Client: The target is a phage transcriptional regulator from Enterobacterales, possibly just one domain of it: MSPVQFCKQLNGVNINQVNLFLESRHFLYDAEKDIYKSYVWRVHAYARDKYLTESPYIATTGFRQRQCYKIVLLKKGASWLYQQYLKGKLPMKKDWNGEFTHDKYSQVA

The starting design is an 83-residue minibinder: MSKEEKKLEDILKSLLEILIDLTIEAIKSAKSKKEKERVLDAGKEALASIIEIVFERIGNEEREFDVFDEAMDKLMARAKKAQ

Predicted starting complex, target first:
């Protein structure tokens, strides 16, 4: 499960800002640094295989192949991220109702 | 949290302040932007490692995360001013 997928279960989180939040907390960095104005997220060494991990894959763009990385949230990272949510530190939507709720049943649907 | 665990946490926090101070002074002494980045990265690694080692003994994830977030915020804020 990615950090974005995890945060979709948390009421009011702005999922488009989750990876930027993780960058601001120094868990992620952008390996491309604005080359294509898109982010290529990598996990910082001190968080790697503790809070987050990388799942490598090959992406094809036109006639080129690139090694890319899917960011995977580990148990300790999920605990940390949920604690950030309860502390009100996650990026929230403007129309958020102010409630910190986890909808367990949304995962089943 | 026990008295012993709180005492260990307080000692750790004092150590982290020293480590942050040392990292910042090393950044100020660095000769190049590349060297400053290397020193900062080493400081981050050191903070994370020490916090993890101590909290493996304490076993309090909520406090571990609080201590980690506070130390990293202090380091990054001071590093920004030192550059």
């Amino acid at each position: 499960m990615s950090p974005v997928q995890f945060c979709k279960q948390l009421n009011g989180v702005n999922i488009n800002q989750v990876n930027l939040f993780l960058e601001s907390r120094h868990f992620l960095y952008d390996a491309e640094k604005d080359i294509y104005k898109s982010y290529v997220w990598r996990v910082h060494a001190y968080a790697r295989d503790k809070y987050l991990t990388e799942s490598p894959y090959i992406a094809t763009t036109g006639f080129r192949q690139r090694q890319c990385y899917k960011i995977v949230l580990l148990k300790k990272g999920a605990s940390w991220l949920y604690q950030q949510y309860l502390k009100g530190k996650l990026p929230m939507k403007k129309d958020w109702n102010g409630e910190f709720t986890h909808d367990k049943y949304s995962q089943v649907a | 949290m026990s008295k012993e665990e709180k005492k260990l946490e307080d000692i750790l926090k004092s150590l982290l302040e020293i480590l942050i101070d040392l990292t910042i002074e090393a950044i100020k002494s660095a000769k190049s932007k590349k060297e400053k980045e290397r020193v900062l990265d080493a400081g981050k690694e050191a903070l994370a490692s020490i916090i993890e080692i101590v909290f493996e003994r304490i076993g309090n994830e909520e406090r571990e995360f609080d201590v980690f977030d506070e130390a990293m915020d202090k380091l990054m804020a001071r590093a920004k001013k030192a550059q």

Where do they meet?

Consultant: Binder helix 2 lies against target Y46 and K50. Helix 3 packs on the target's H26, F27, Y46, Y51 and W80, among others, and forms salt bridges with its R25, K76 and K87. Every structure and outcome here is a computed prediction, with no experiment behind it.

Client: What does A48→F do, in helix 2?

Consultant: The modelled interface improves greatly, making this the current lead. Alanine touches only target Y46, whereas phenylalanine also reaches F27, A47, K50 and Y51. The ring probably fills an aromatic-lined space that a methyl group leaves empty.

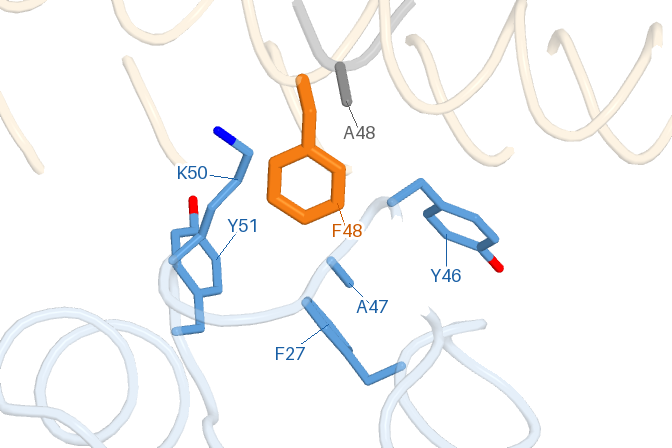
A48→F beside target F27, Y46, A47, K50 and Y51, with the old side chain gray, the new one orange and target residues blue. Dashes in these pictures mark polar contacts in a single prediction; some don't hold up in repeat predictions, and the text doesn't count them.

Client: And D41→G, earlier in that helix?

Consultant: It scores below the current lead and is dropped. The aspartate's packing on target Y46 disappears, as does binder K44's hydrogen bond to that tyrosine. Glycine's flexibility may also loosen the helix.

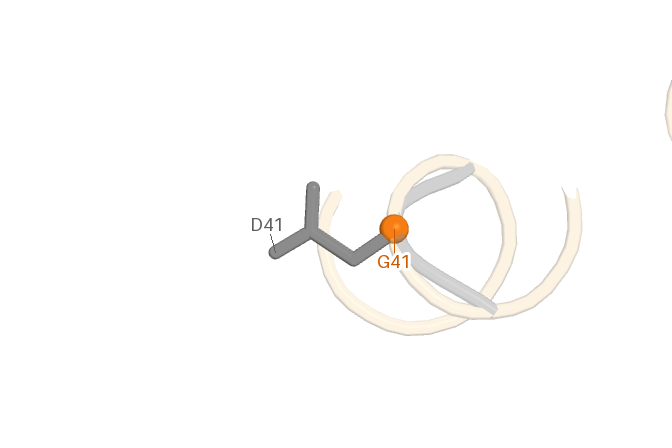
D41→G, with the old binder laid onto the new pose and no target residue near enough to draw.

Client: What about F65→G in helix 3?

Consultant: The interface deteriorates sharply, so F65 stays. Its ring nestles among target Y51, K76, S79, W80 and Q83, and with glycine the binder has no reliably predicted placement. That suggests an anchor, though helix stability could suffer too.

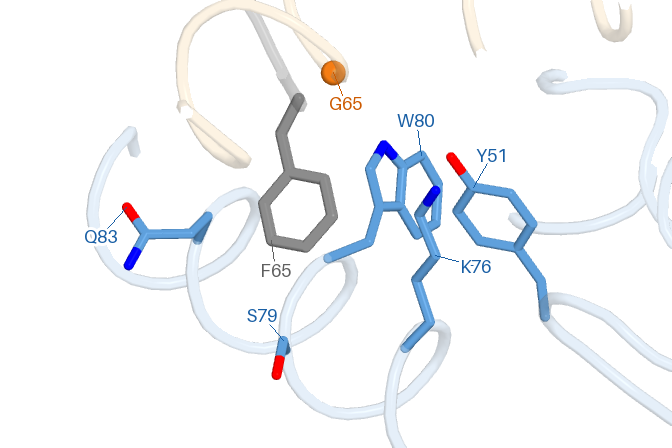
F65→G with target Y51, K76, S79, W80 and Q83.

Client: How does E64→I fare next door?

Consultant: It is far inferior by the score and is discarded. Glutamate forms a salt bridge with target K76, which isoleucine cannot do, and the docking becomes uncertain. The charge pair may help position helix 3.

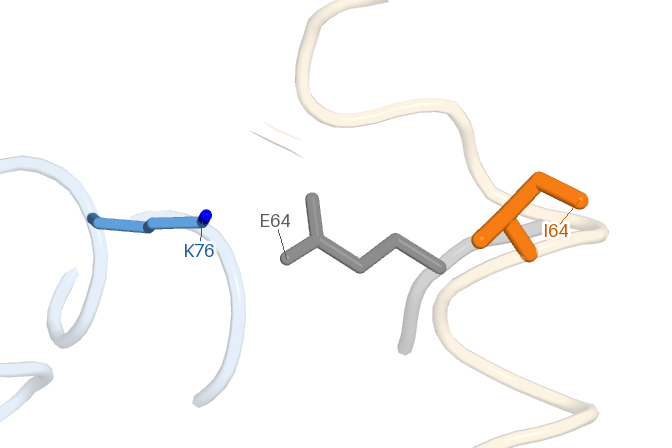
E64→I near target K76, with the variant laid onto the earlier design's pose.

Client: What happens with K44→M in helix 2?

Consultant: The modelled interface improves, and this becomes the current lead. Lysine both packs on and hydrogen-bonds to target Y46, while methionine only packs. Perhaps an uncharged, greasy chain suits the ring well enough to outweigh the lost bond.

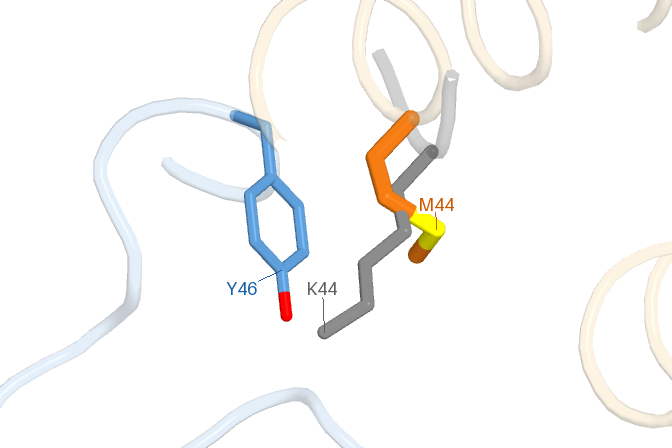
K44→M beside target Y46.

Client: And D73→E in helix 3?

Consultant: The score is essentially unchanged, so D73 remains. Either acid forms a salt bridge with target R25, whose flexible side chain presumably accommodates the extra length.

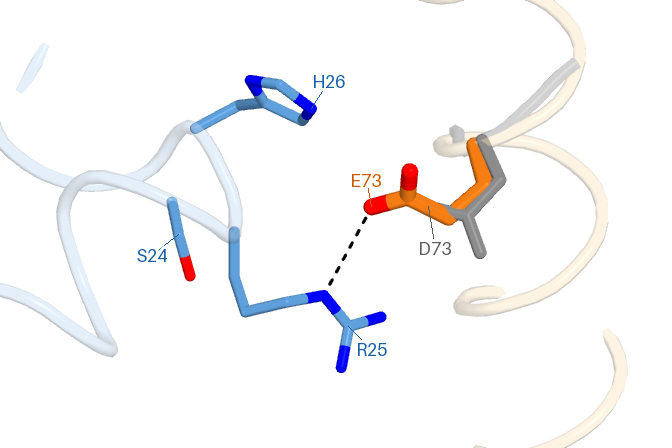
D73→E with target S24, R25 and H26.

Client: What does F68→L do in the same helix?

Consultant: It scores above the current lead and takes its place, alongside F48 and M44. Phenylalanine packs on target F27 and Y51, leucine only on Y51. Binder M72 shifts from target H26 to F27, and binder D41 largely leaves target Y46. The smaller side chain may let its neighbours settle more comfortably.

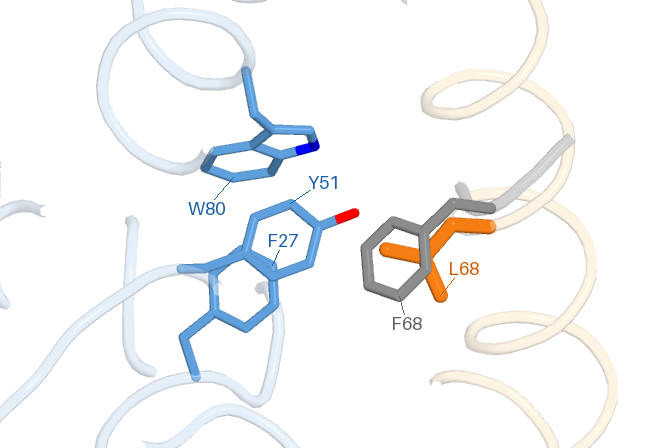
F68→L with target F27, Y51 and W80.

Client: What about L19→I, over in helix 1?

Consultant: It comes out about level and is not adopted. Neither side chain makes lasting contact with the target, and the two are chemically similar.

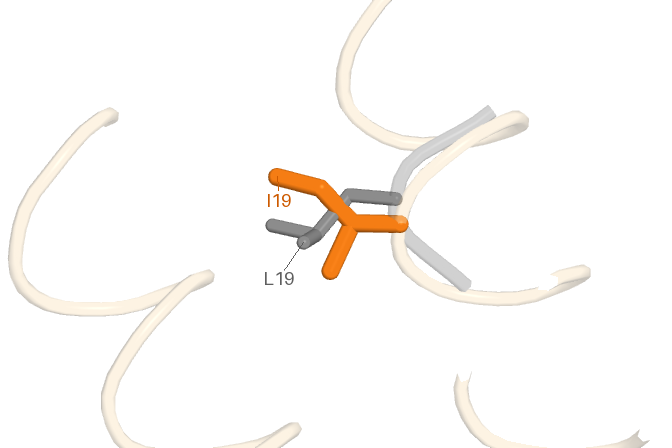
L19→I, with no target residue near enough to draw.

Client: How does D69→Y turn out in helix 3?

Consultant: The modelled interface deteriorates badly, so D69 stays. Aspartate forms a salt bridge with target R25 and hydrogen bonds with W80 and Q84. With tyrosine, no convincing arrangement emerges, probably because a bulky neutral ring cannot replace a compact charge in that network.

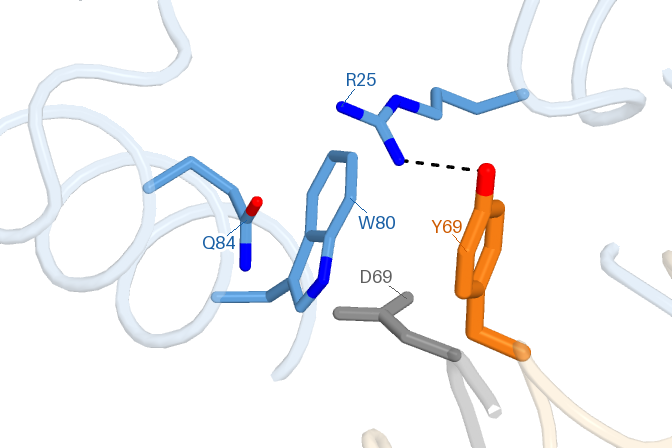
D69→Y with target R25, W80 and Q84.

Client: And M72→I, a turn further along?

Consultant: There is little difference by the score, and M72 is retained. Methionine packs on target F27, while isoleucine only grazes R25, H26 and F27. A new backbone hydrogen bond between binder D69 and target R25 may offset the looser fit.

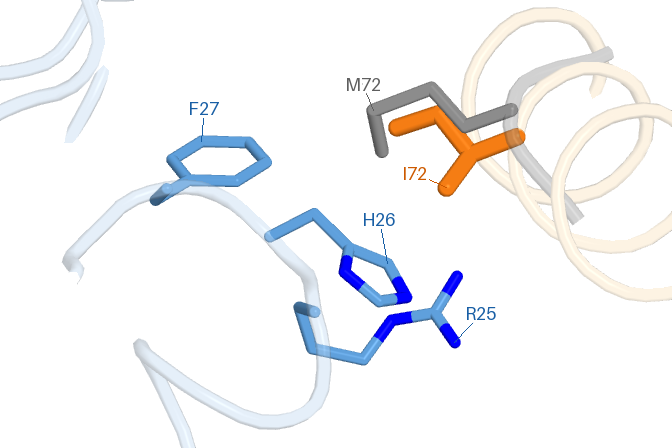
M72→I with target R25, H26 and F27.

Client: What does E64→K give?

Consultant: It scores far below the current lead and is set aside. The salt bridge with target K76 gives way to like charges side by side, and binder E52 pairs with K76 instead. Together with the isoleucine trial, this suggests that position 64 needs its negative charge.

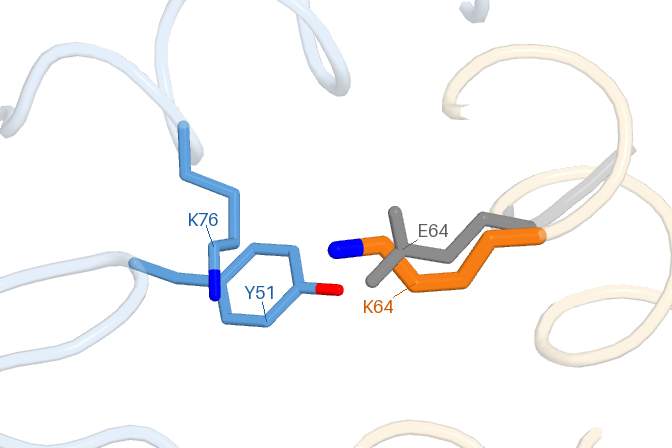
E64→K with target Y51 and K76.

Client: What about E45→Y in helix 2?

Consultant: The interface holds roughly steady, and the edit is not kept. Glutamate already packs on target Y46. Tyrosine adds target A45, but the wider contact brings no evident benefit.

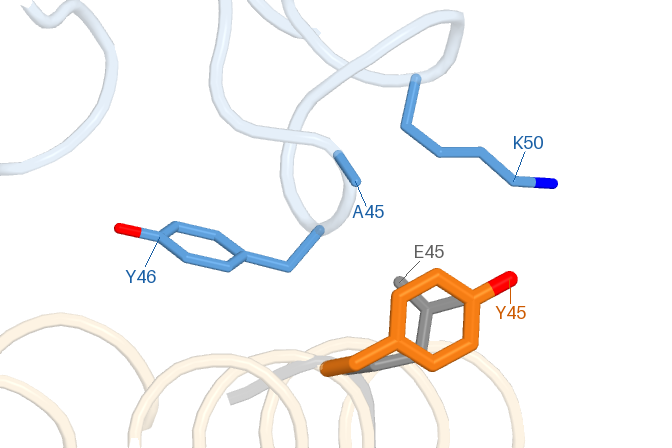
E45→Y with target A45, Y46 and K50.

Client: And M76→N in helix 3?

Consultant: That is inferior by the score, so methionine stays. Packing on target H26 becomes a hydrogen bond. New contacts appear elsewhere, but binder F48, L68 and M72 lose their packing on target A47, Y51 and F27, respectively. The polar gain seems not to repay the hydrophobic loss.

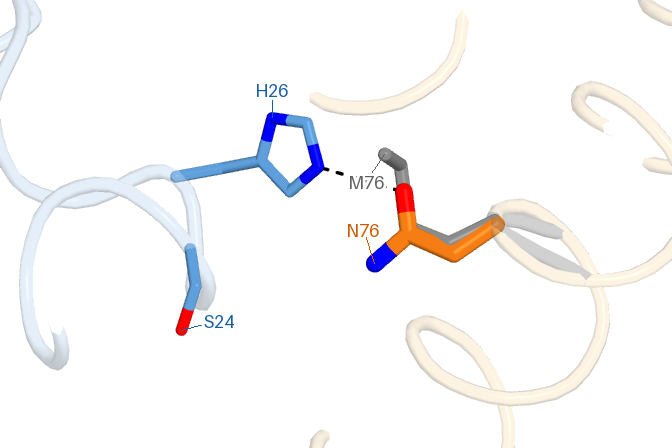
M76→N with target S24 and H26, the old binder laid onto the new pose.

Client: How does E45→R compare?

Consultant: It scores much like the current lead, which stands. Arginine packs on target Y46 as glutamate does, and binder E52 gains contact with target K50. With acidic, aromatic and basic residues all tolerated, charge seems unimportant here.

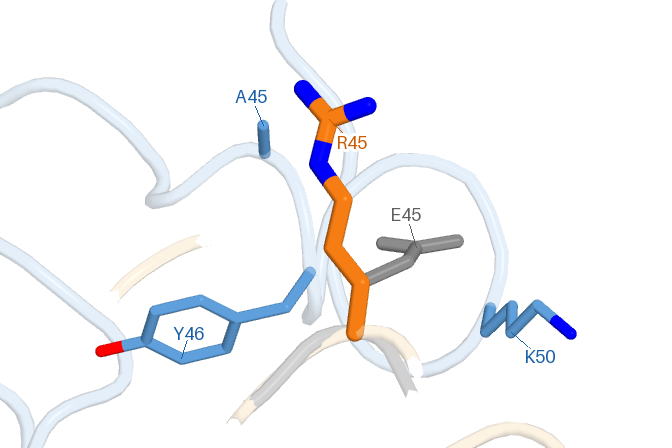
E45→R with target A45, Y46 and K50.

Client: What happens with F48→Y?

Consultant: The modelled interface deteriorates steeply, and F48 is kept. Tyrosine still packs on target F27, Y46 and Y51, losing only A47, which hardly explains so large a drop. Its hydroxyl may be crowded or buried without a partner.

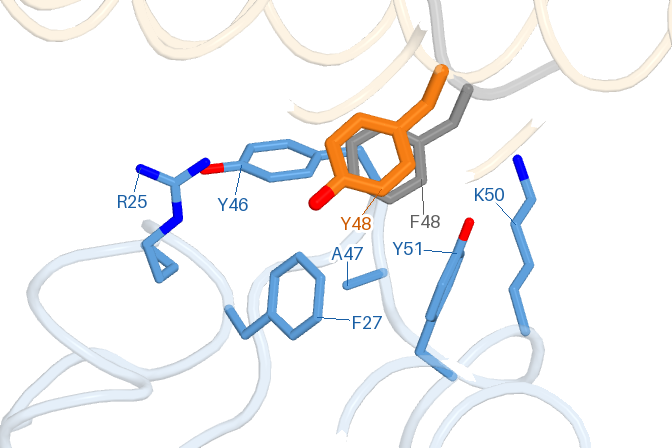
F48→Y with target R25, F27, Y46, A47, K50 and Y51.

Client: And D41→E?

Consultant: The score hardly moves, so D41 remains. In the current lead, aspartate just brushes target Y46, whereas glutamate packs on it and hydrogen-bonds to target H44. Since only glycine does harm, this position may matter more for supporting helix 2 than for its contacts.

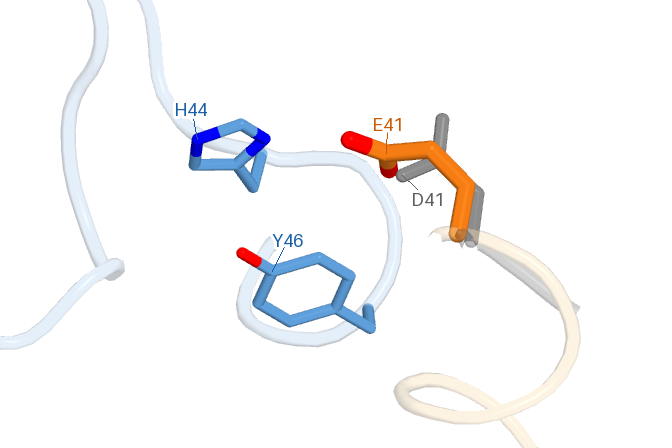
D41→E with target H44 and Y46.

Client: What about S49→Y, also in helix 2?

Consultant: The variant scores below the current lead and is left out. Serine hydrogen-bonds to target K50, while tyrosine finds no stable partner on the target. Added packing by binder M44, E52 and M72 apparently does not compensate.

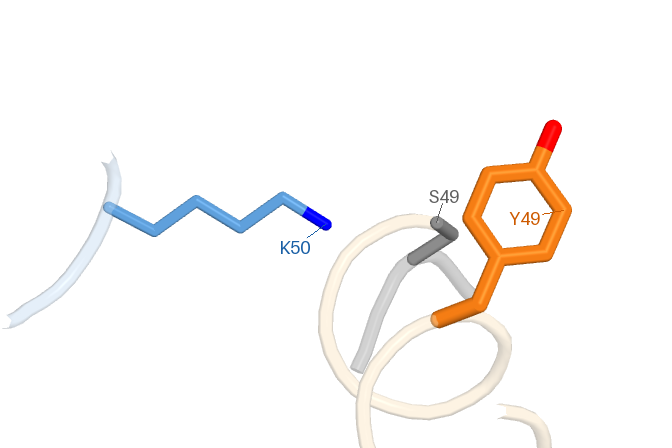
S49→Y beside target K50.

Client: Which design is best overall?

Consultant: The one carrying A48→F, K44→M and F68→L. It scores far above the start, and its interface is predicted with confidence: MSKEEKKLEDILKSLLEILIDLTIEAIKSAKSKKEKERVLDAGMEALFSIIEIVFERIGNEEREFDVLDEAMDKLMARAKKAQ

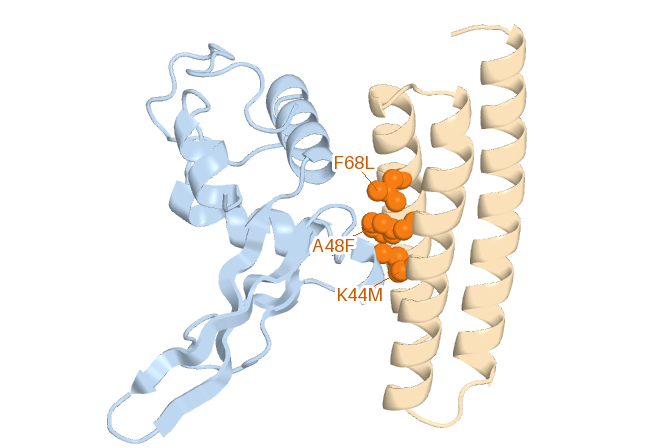
The final complex, with the target pale blue, the binder pale orange and the side chains that differ from the start as orange spheres.

Client: So what does this target want from a binder?

Consultant: The predictions favor hydrophobic anchors flanked by acids. Binder F48 fits among target F27, Y46, A47 and Y51, and binder F65 against target Y51, W80 and their neighbours. Around them, the favored binder residues are methionine at 44 on target Y46, leucine at 68 on target Y51, and methionine at 76 on target H26.

On the polar side, they favor binder E64 facing target K76, binder D69 engaging target R25, W80 and Q84, and the small binder S49 bonding to target K50. Binder D66 pairs with target K87, though no trial tests it. Binder position 45 looks permissive, 41 and 73 take either acid, and 72 accepts isoleucine.

In the binder, the predictions argue against glycine at 41 or 65, tyrosine at 48, 49 or 69, asparagine at 76, and giving up the acid at 64.